# Designing a minibinder against the McpB Cache domain

The target is the Cache domain of the methyl-accepting chemotaxis protein McpB from Bacillus subtilis.

Target sequence: VTDPYVAASDGSMVITIAQELKDGSGVVAMDITIDKLLEQMKQIKVGKEGYAFIATKNKTYVAHKNHKAGEKLSGDW

Starting binder sequence: SREAQAFAEAVARELGPGATVEPIPPDEARRRYRMIAERLARDGSLRMRLYGRHSPEERRRLLRESRPRLVRRLIRALERHFEMLVRQ

All structures and outcomes described here are computational predictions about the binding interface, and none has been measured.

## The pairing strands and their neighbors

Problem 1. Assume H81M + F82Y + R87L is introduced into the starting binder. Is binding predicted to drop?

Solution. Yes, it is predicted to drop, so the starting design stays. Binder M81 trades a backbone hydrogen bond to target K57 for contact with target P4. Binder Y82 loses target V6, while L87 preserves the pairing with target Y51. The tyrosine hydroxyl may suit its largely nonpolar surroundings poorly, but this round isolates no single replacement.

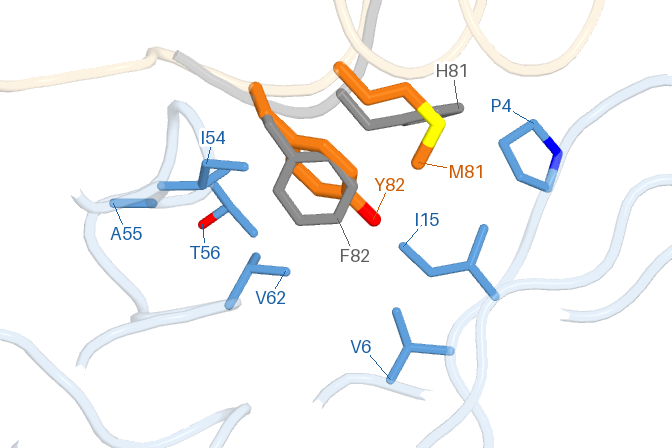
F82Y and H81M near target P4, V6, I15, I54 and V62, with old side chains gray, new ones orange and target residues blue. These views use one predicted model apiece and draw its polar contacts as dashes; the text follows the consensus of the predictions, so the two can differ.

Problem 2. For the Y51K + R73K + L85R variant, which way, if any, does predicted binding move?

Solution. Downward: predicted binding deteriorates, and the variant is set aside. Binder positions 51 and 85 keep their backbone hydrogen bonds, but K51 lacks the ring that lay against target V27. Binder K73 touches target I17 and Q19 without arginine's hydrogen bond to the target T2 backbone. These side-chain losses may matter even with the strands still paired.

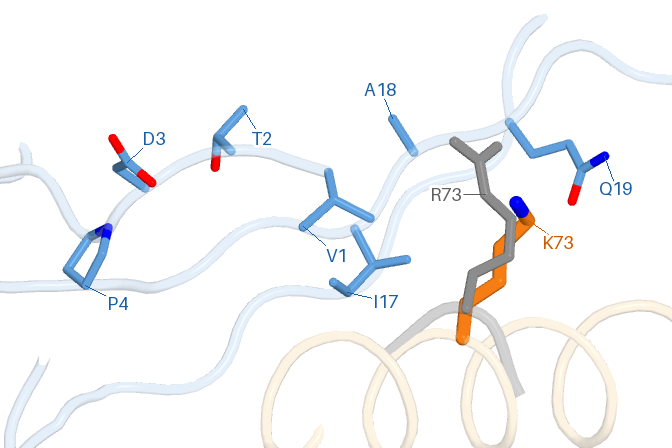
R73K beside target T2, I17 and Q19.

Problem 3. I need a binder predicted to be at least as good as the best design so far. Does H81N + E83D + R87L clear that bar?

Solution. No, it is predicted to fall short and is not kept. The replaced positions retain their backbone hydrogen bonds, binder D83 adds a salt bridge to target K57, and binder L87 reaches target F53. Elsewhere, binder M84 leaves target I54. The local gains do not explain the decline.

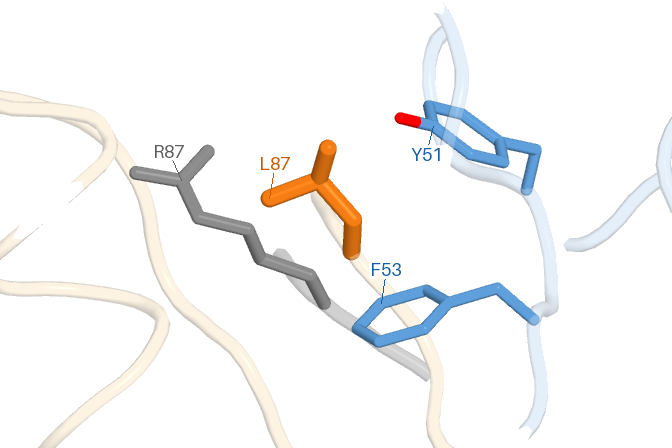
R87L beside target Y51 and F53.

Problem 4. Is F7T + L74M + V86L predicted to undermine what the best design so far does well?

Solution. Yes, predicted binding falls steeply, and the replacements are discarded. Previously, binder F7 rests on target A55, binder L74 on target I15, I17 and I32, and binder V86 on target V46 and A52. The variant cannot be placed reliably on the target. Reshaping several hydrophobic contacts at once may be too disruptive.

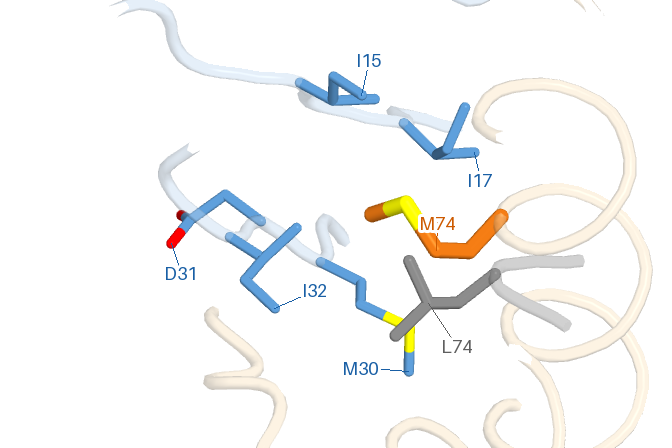
L74M with target I15, I17, M30 and I32.

Problem 5. Suppose L15Y + F82I + R87L is introduced. Is binding expected to weaken?

Solution. Yes, it is expected to weaken, so the starting design remains. Binder Y15 gains a hydrogen bond to target H64, and binder L87 moves its side chain from target Y51 to F53. Binder I82 keeps target I54 and V62 but loses V6, I15, A55 and T56, suggesting that isoleucine fills this site less fully than phenylalanine.

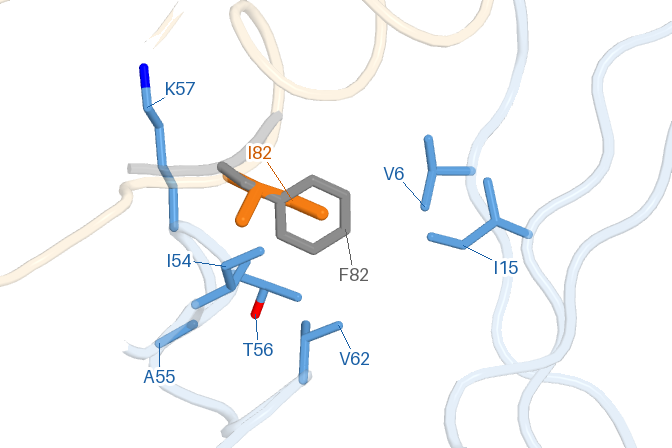
F82I among target V6, I15, I54 and V62.

## The helices and strand 2

Problem 6. For the L40Y variant, indicate the direction of any change in predicted binding.

Solution. There is no clear predicted change, and leucine stays. Binder Y40 keeps leucine's contacts with target I32 and Q40, and adds hydrogen bonds to target Q40 and the K36 backbone. Polar groups give up water to form such bonds, which may explain why they bring no net benefit.

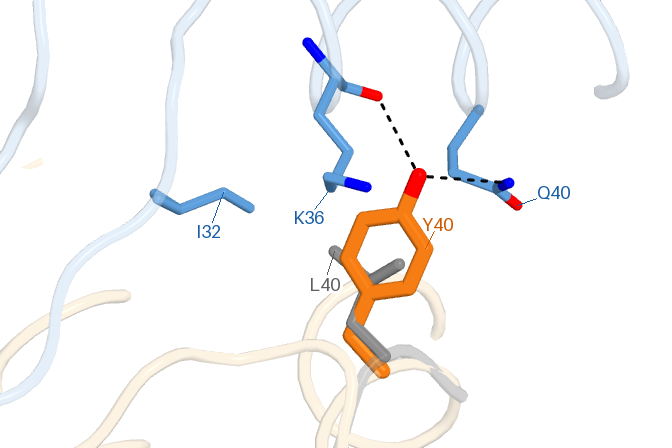
L40Y beside target I32, K36 and Q40.

Problem 7. I need predicted binding that at least equals the best design so far. Does L50V + R67Y + F82Y deliver it?

Solution. No, it falls short in the prediction and is dropped. Binder V50 still meets target V28, and binder Y67 settles against target M30, which arginine only grazes. Binder Y82 bonds to the target T2 backbone but again loses target V6. Together with rounds 1 and 5, this suggests that the site prefers phenylalanine, although other replacements accompany each test.

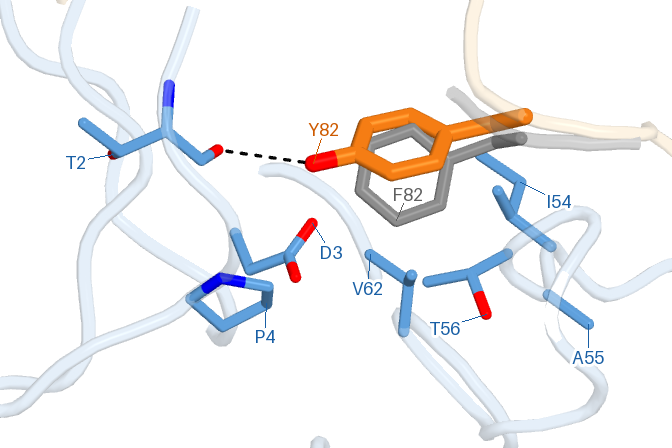
F82Y near target T2, I54, T56 and V62.

Problem 8. Does R47N undermine the predicted binding of the best design so far?

Solution. No, it is predicted to keep pace, though it is not adopted. Binder N47 preserves the backbone pairing with target D31 and adds a side-chain hydrogen bond to it, while binder R39 and R69 lose hydrogen bonds elsewhere. The pairing uses main-chain atoms, which probably helps this position accept a shorter, neutral residue.

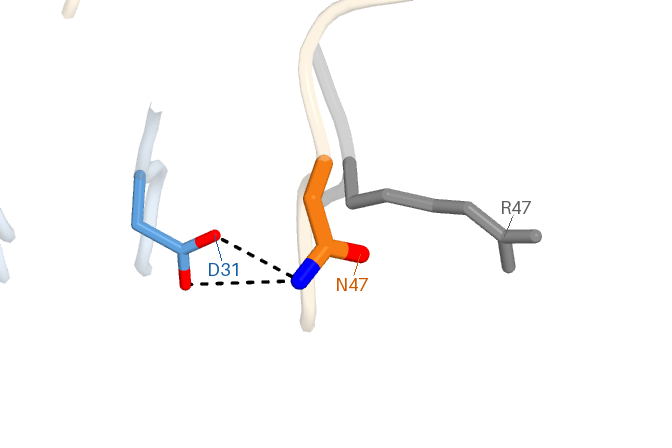
R47N beside target D31.

Problem 9. Assume V11S is introduced. Is binding predicted to drop?

Solution. No, it is predicted to rise slightly, and V11S is carried forward. Binder V11 lies against target F53 and L73, whereas the smaller, polar serine only brushes those residues and target Y61. Binder H81 also gains contact with target D3 and loses its backbone bond to target K57. The contacts offer no clear reason for the gain.

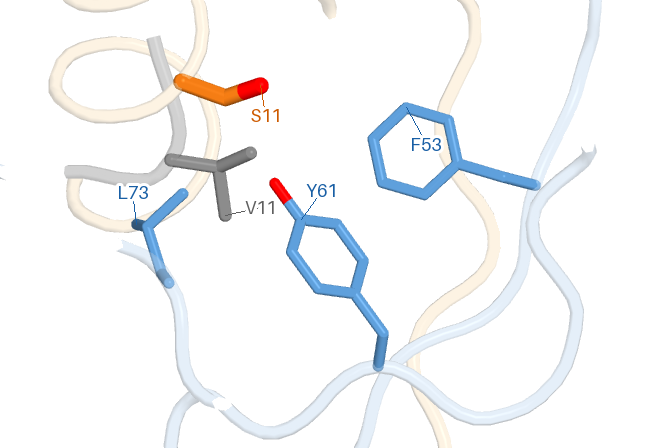
V11S near target F53, Y61 and L73.

Problem 10. For L50V + Y51T + V71E, which way, if any, does predicted binding shift?

Solution. Neither way: it is predicted to stay near the best design so far, which is retained. Binder V50 and E71 maintain contact with target V28 and M30, respectively. Binder T51 stays paired with target V27 and exchanges ring packing for a hydrogen bond to its backbone. An aromatic residue therefore seems optional at binder position 51.

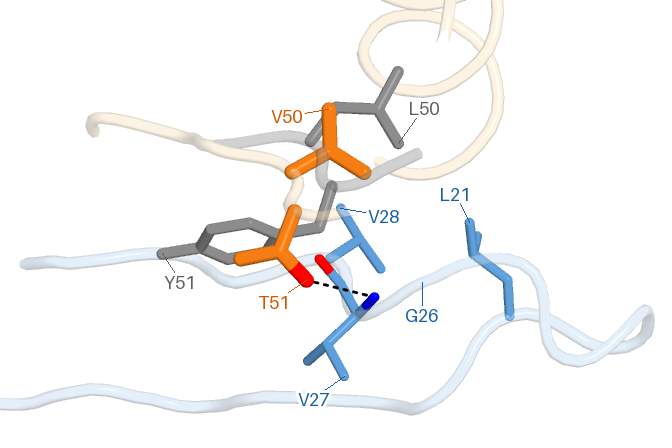
Y51T and L50V beside target L21, G26, V27 and V28.

## The loops and strand 3

Problem 11. I need a binder predicted to be no worse than the best design so far. Does H54F + H81M + E83M qualify?

Solution. Yes, it is predicted to surpass that design, and all three replacements are carried forward. Binder F54 gives up histidine's hydrogen bond to target S25 but reaches the nonpolar target L21. Binder position 81 moves from target D3 and P4 to I54 and V62. Binder M83 meets target M41 and I44, abandoning glutamate's salt bridge to target K57.

Strand 3 appears to slip by one residue: binder F82 leaves target I15 and I54 and takes over the backbone pairing with target A55 from position 83. The flexible, nonpolar methionines plausibly suit the hydrophobic surface they now face, but the credit belongs to the whole set.

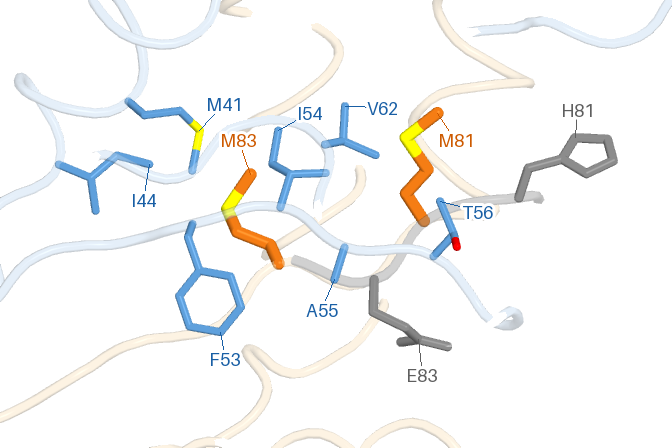
H81M and E83M near target M41, I44, I54 and V62, with the old binder laid onto the new pose.

Problem 12. Is V86M expected to undermine what the best design so far does well?

Solution. No, it is expected to keep pace, and valine stays. Binder position 86 now pairs with the backbone of target Y51, and methionine preserves that bond while losing contact with target F53. The backbone pairing may matter more here than the choice between these nonpolar side chains.

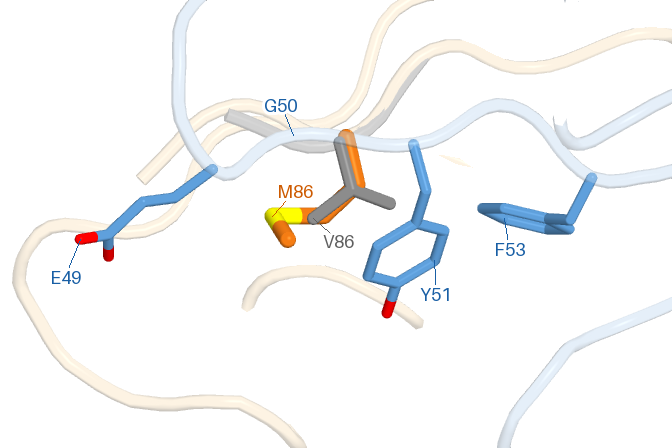
V86M beside target E49, G50, Y51 and F53.

## Helices 2 and 3 and their surroundings

Problem 13. Suppose R32Y is introduced. Is binding predicted to fall?

Solution. No, it is predicted to stay level, and the replacement is not kept. Both arginine and tyrosine at binder position 32 lean on target I44. The ring probably supplies much the same nonpolar contact as arginine's hydrocarbon stem, so the positive charge appears dispensable.

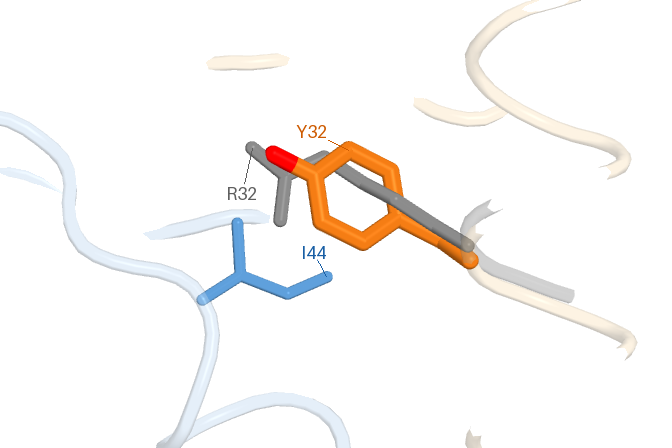
R32Y beside target I44.

Problem 14. For R39Q + R47E + L70K, indicate the direction of any change in predicted binding.

Solution. Sharply downward: predicted binding deteriorates greatly, and the variant is rejected. No dependable bound arrangement emerges. Beforehand, binder R39 bonds to target Q43, binder R47 pairs with target D31, and binder L70 covers target V28, A29 and M30. Lysine would bring charge onto that nonpolar patch, and glutamate could repel target D31. Either may contribute, but neither is tested alone.

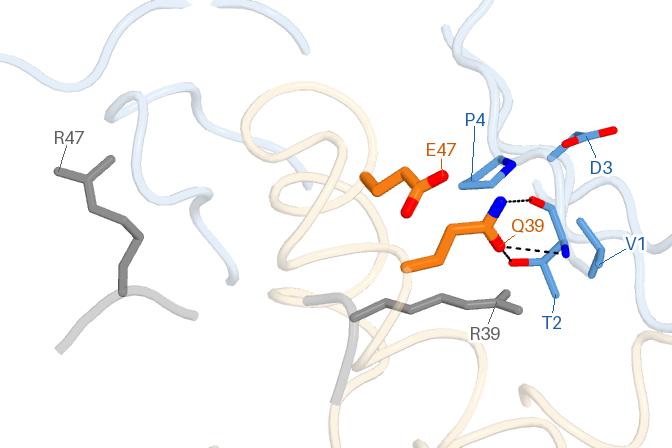
R39Q and R47E with target V1, T2, D3 and P4, with the old binder laid onto the new pose.

Problem 15. I need predicted binding at least as good as that of the best design so far. Does R32Y + R67Y + F82Y clear the bar?

Solution. Yes, it is predicted to match that design, without displacing it. Binder Y32 adds target V46 and binder Y67 rests on target M30, while binder M83 loses target M41 and I44. Binder Y82 keeps phenylalanine's contacts with target A55, T56 and K57. Since the strand slipped, this position has more polar neighbors, which may explain why tyrosine is now tolerated.

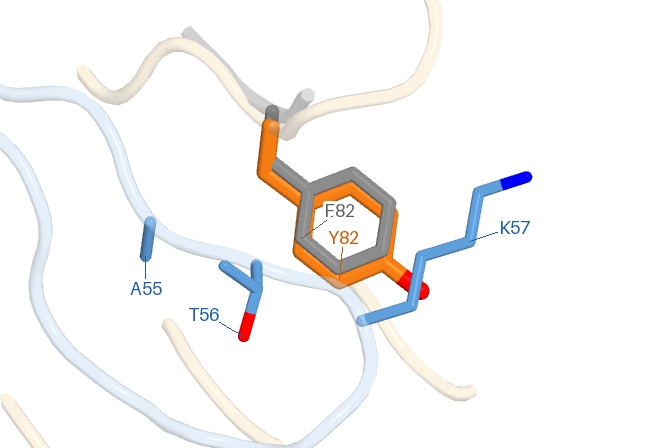
F82Y beside target A55, T56 and K57.

Problem 16. Does Y33A + S45A + S66Y undermine the predicted binding of the best design so far?

Solution. No, it is predicted to build on it slightly, and all three replacements are carried forward. Binder A33 gives up tyrosine's contact with target I54, and binder A45 stays against target K36. Binder Y66 keeps target V28, extends to target L21 and hydrogen-bonds to the target K22 backbone. A ring tipped with a hydroxyl plausibly suits this mixed surface, though its effect is not isolated.

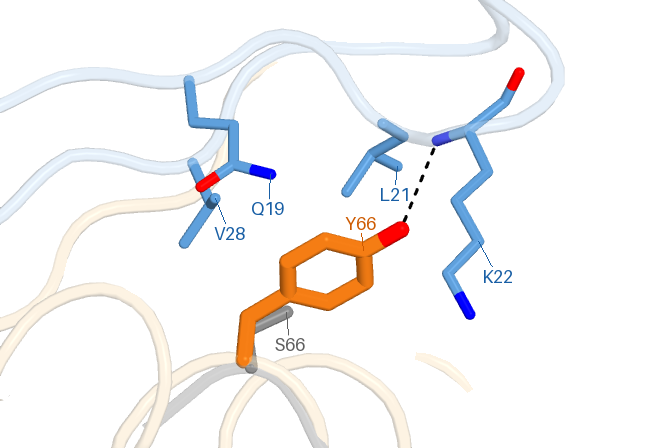
S66Y among target Q19, L21, K22 and V28.

Problem 17. Assume R39Y is introduced. Is binding predicted to drop?

Solution. Yes, it is predicted to drop, so arginine stays. Binder Y39 still touches target Q40 but lacks the hydrogen bond to target Q43, and neighboring binder L40 loses its own contact with Q40. A long, flexible hydrogen-bond donor seems to fit these helical glutamines better than a rigid ring.

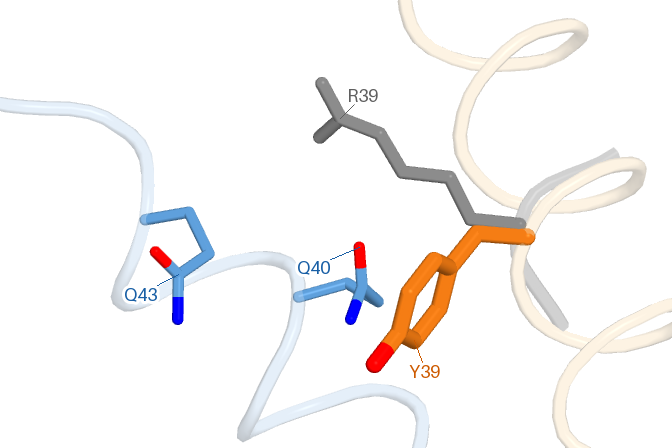
R39Y beside target Q40 and Q43.

Problem 18. For A10I + L70W + M83S, which way, if any, does predicted binding move?

Solution. Far downward: predicted binding is much poorer, and the variant is discarded. Binder I10 adds target K59. Binder W70 gains target I17 and A18 but loses A29. Binder S83 leaves target I54 and pairs with the target F53 backbone, suggesting another strand slip, while binder F7 loses target F53, K59 and Y61. Added bulk or the missing methionine may unsettle the interface.

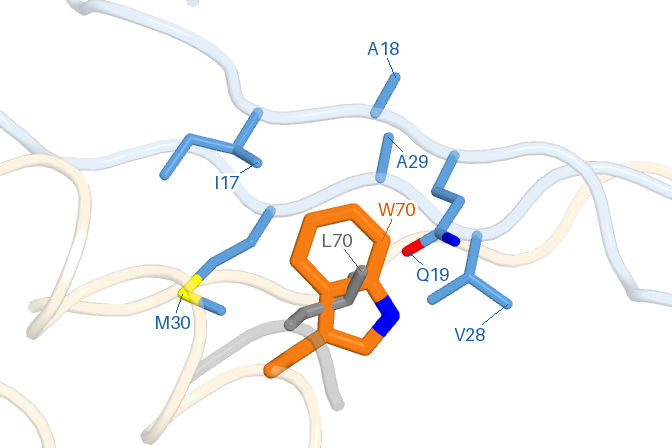
L70W among target I17, A18, Q19, V28, A29 and M30.

## The whole interface

The best design overall comes from round 16 and carries V11S + Y33A + S45A + H54F + S66Y + H81M + E83M. It is predicted to bind far better than the starting design, with moderate confidence in the modelled interface.

Final binder sequence: SREAQAFAEASARELGPGATVEPIPPDEARRRARMIAERLARDGALRMRLYGRFSPEERRRLLREYRPRLVRRLIRALERMFMMLVRQ

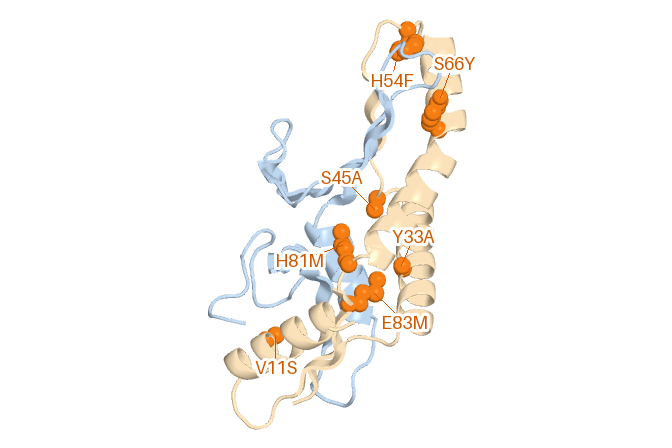
The whole final complex, with the target pale blue, the binder pale orange and side chains that differ from the start shown as orange spheres.

The predictions favor a binder that pairs with two target strands. Binder positions 47, 49 and 51 bond to the backbones of target D31, A29 and V27, while binder positions 82, 84 and 86 bond to target A55, F53 and Y51. Several of these positions tolerate other side chains, as N47, T51, Y82 and M86 show in particular backgrounds.

Around those strands, the favored design supplies nonpolar side chains: binder M81 and M83 against target I54, binder L70 over target V28 to M30, and binder L74 against target I17 and I32. Aromatic rings serve at binder F7, near target F53 and W77, and at binder F54 and Y66, near target L21. Much of this evidence comes from combined replacements, whereas the preference for arginine over tyrosine at binder position 39 is tested directly.

The predictions argue against combinations that put charge or great bulk at binder position 70, or that alter several hydrophobic anchors together. They also give little reason to add hydrogen bonds or salt bridges for their own sake, since these often appear without any gain in predicted binding.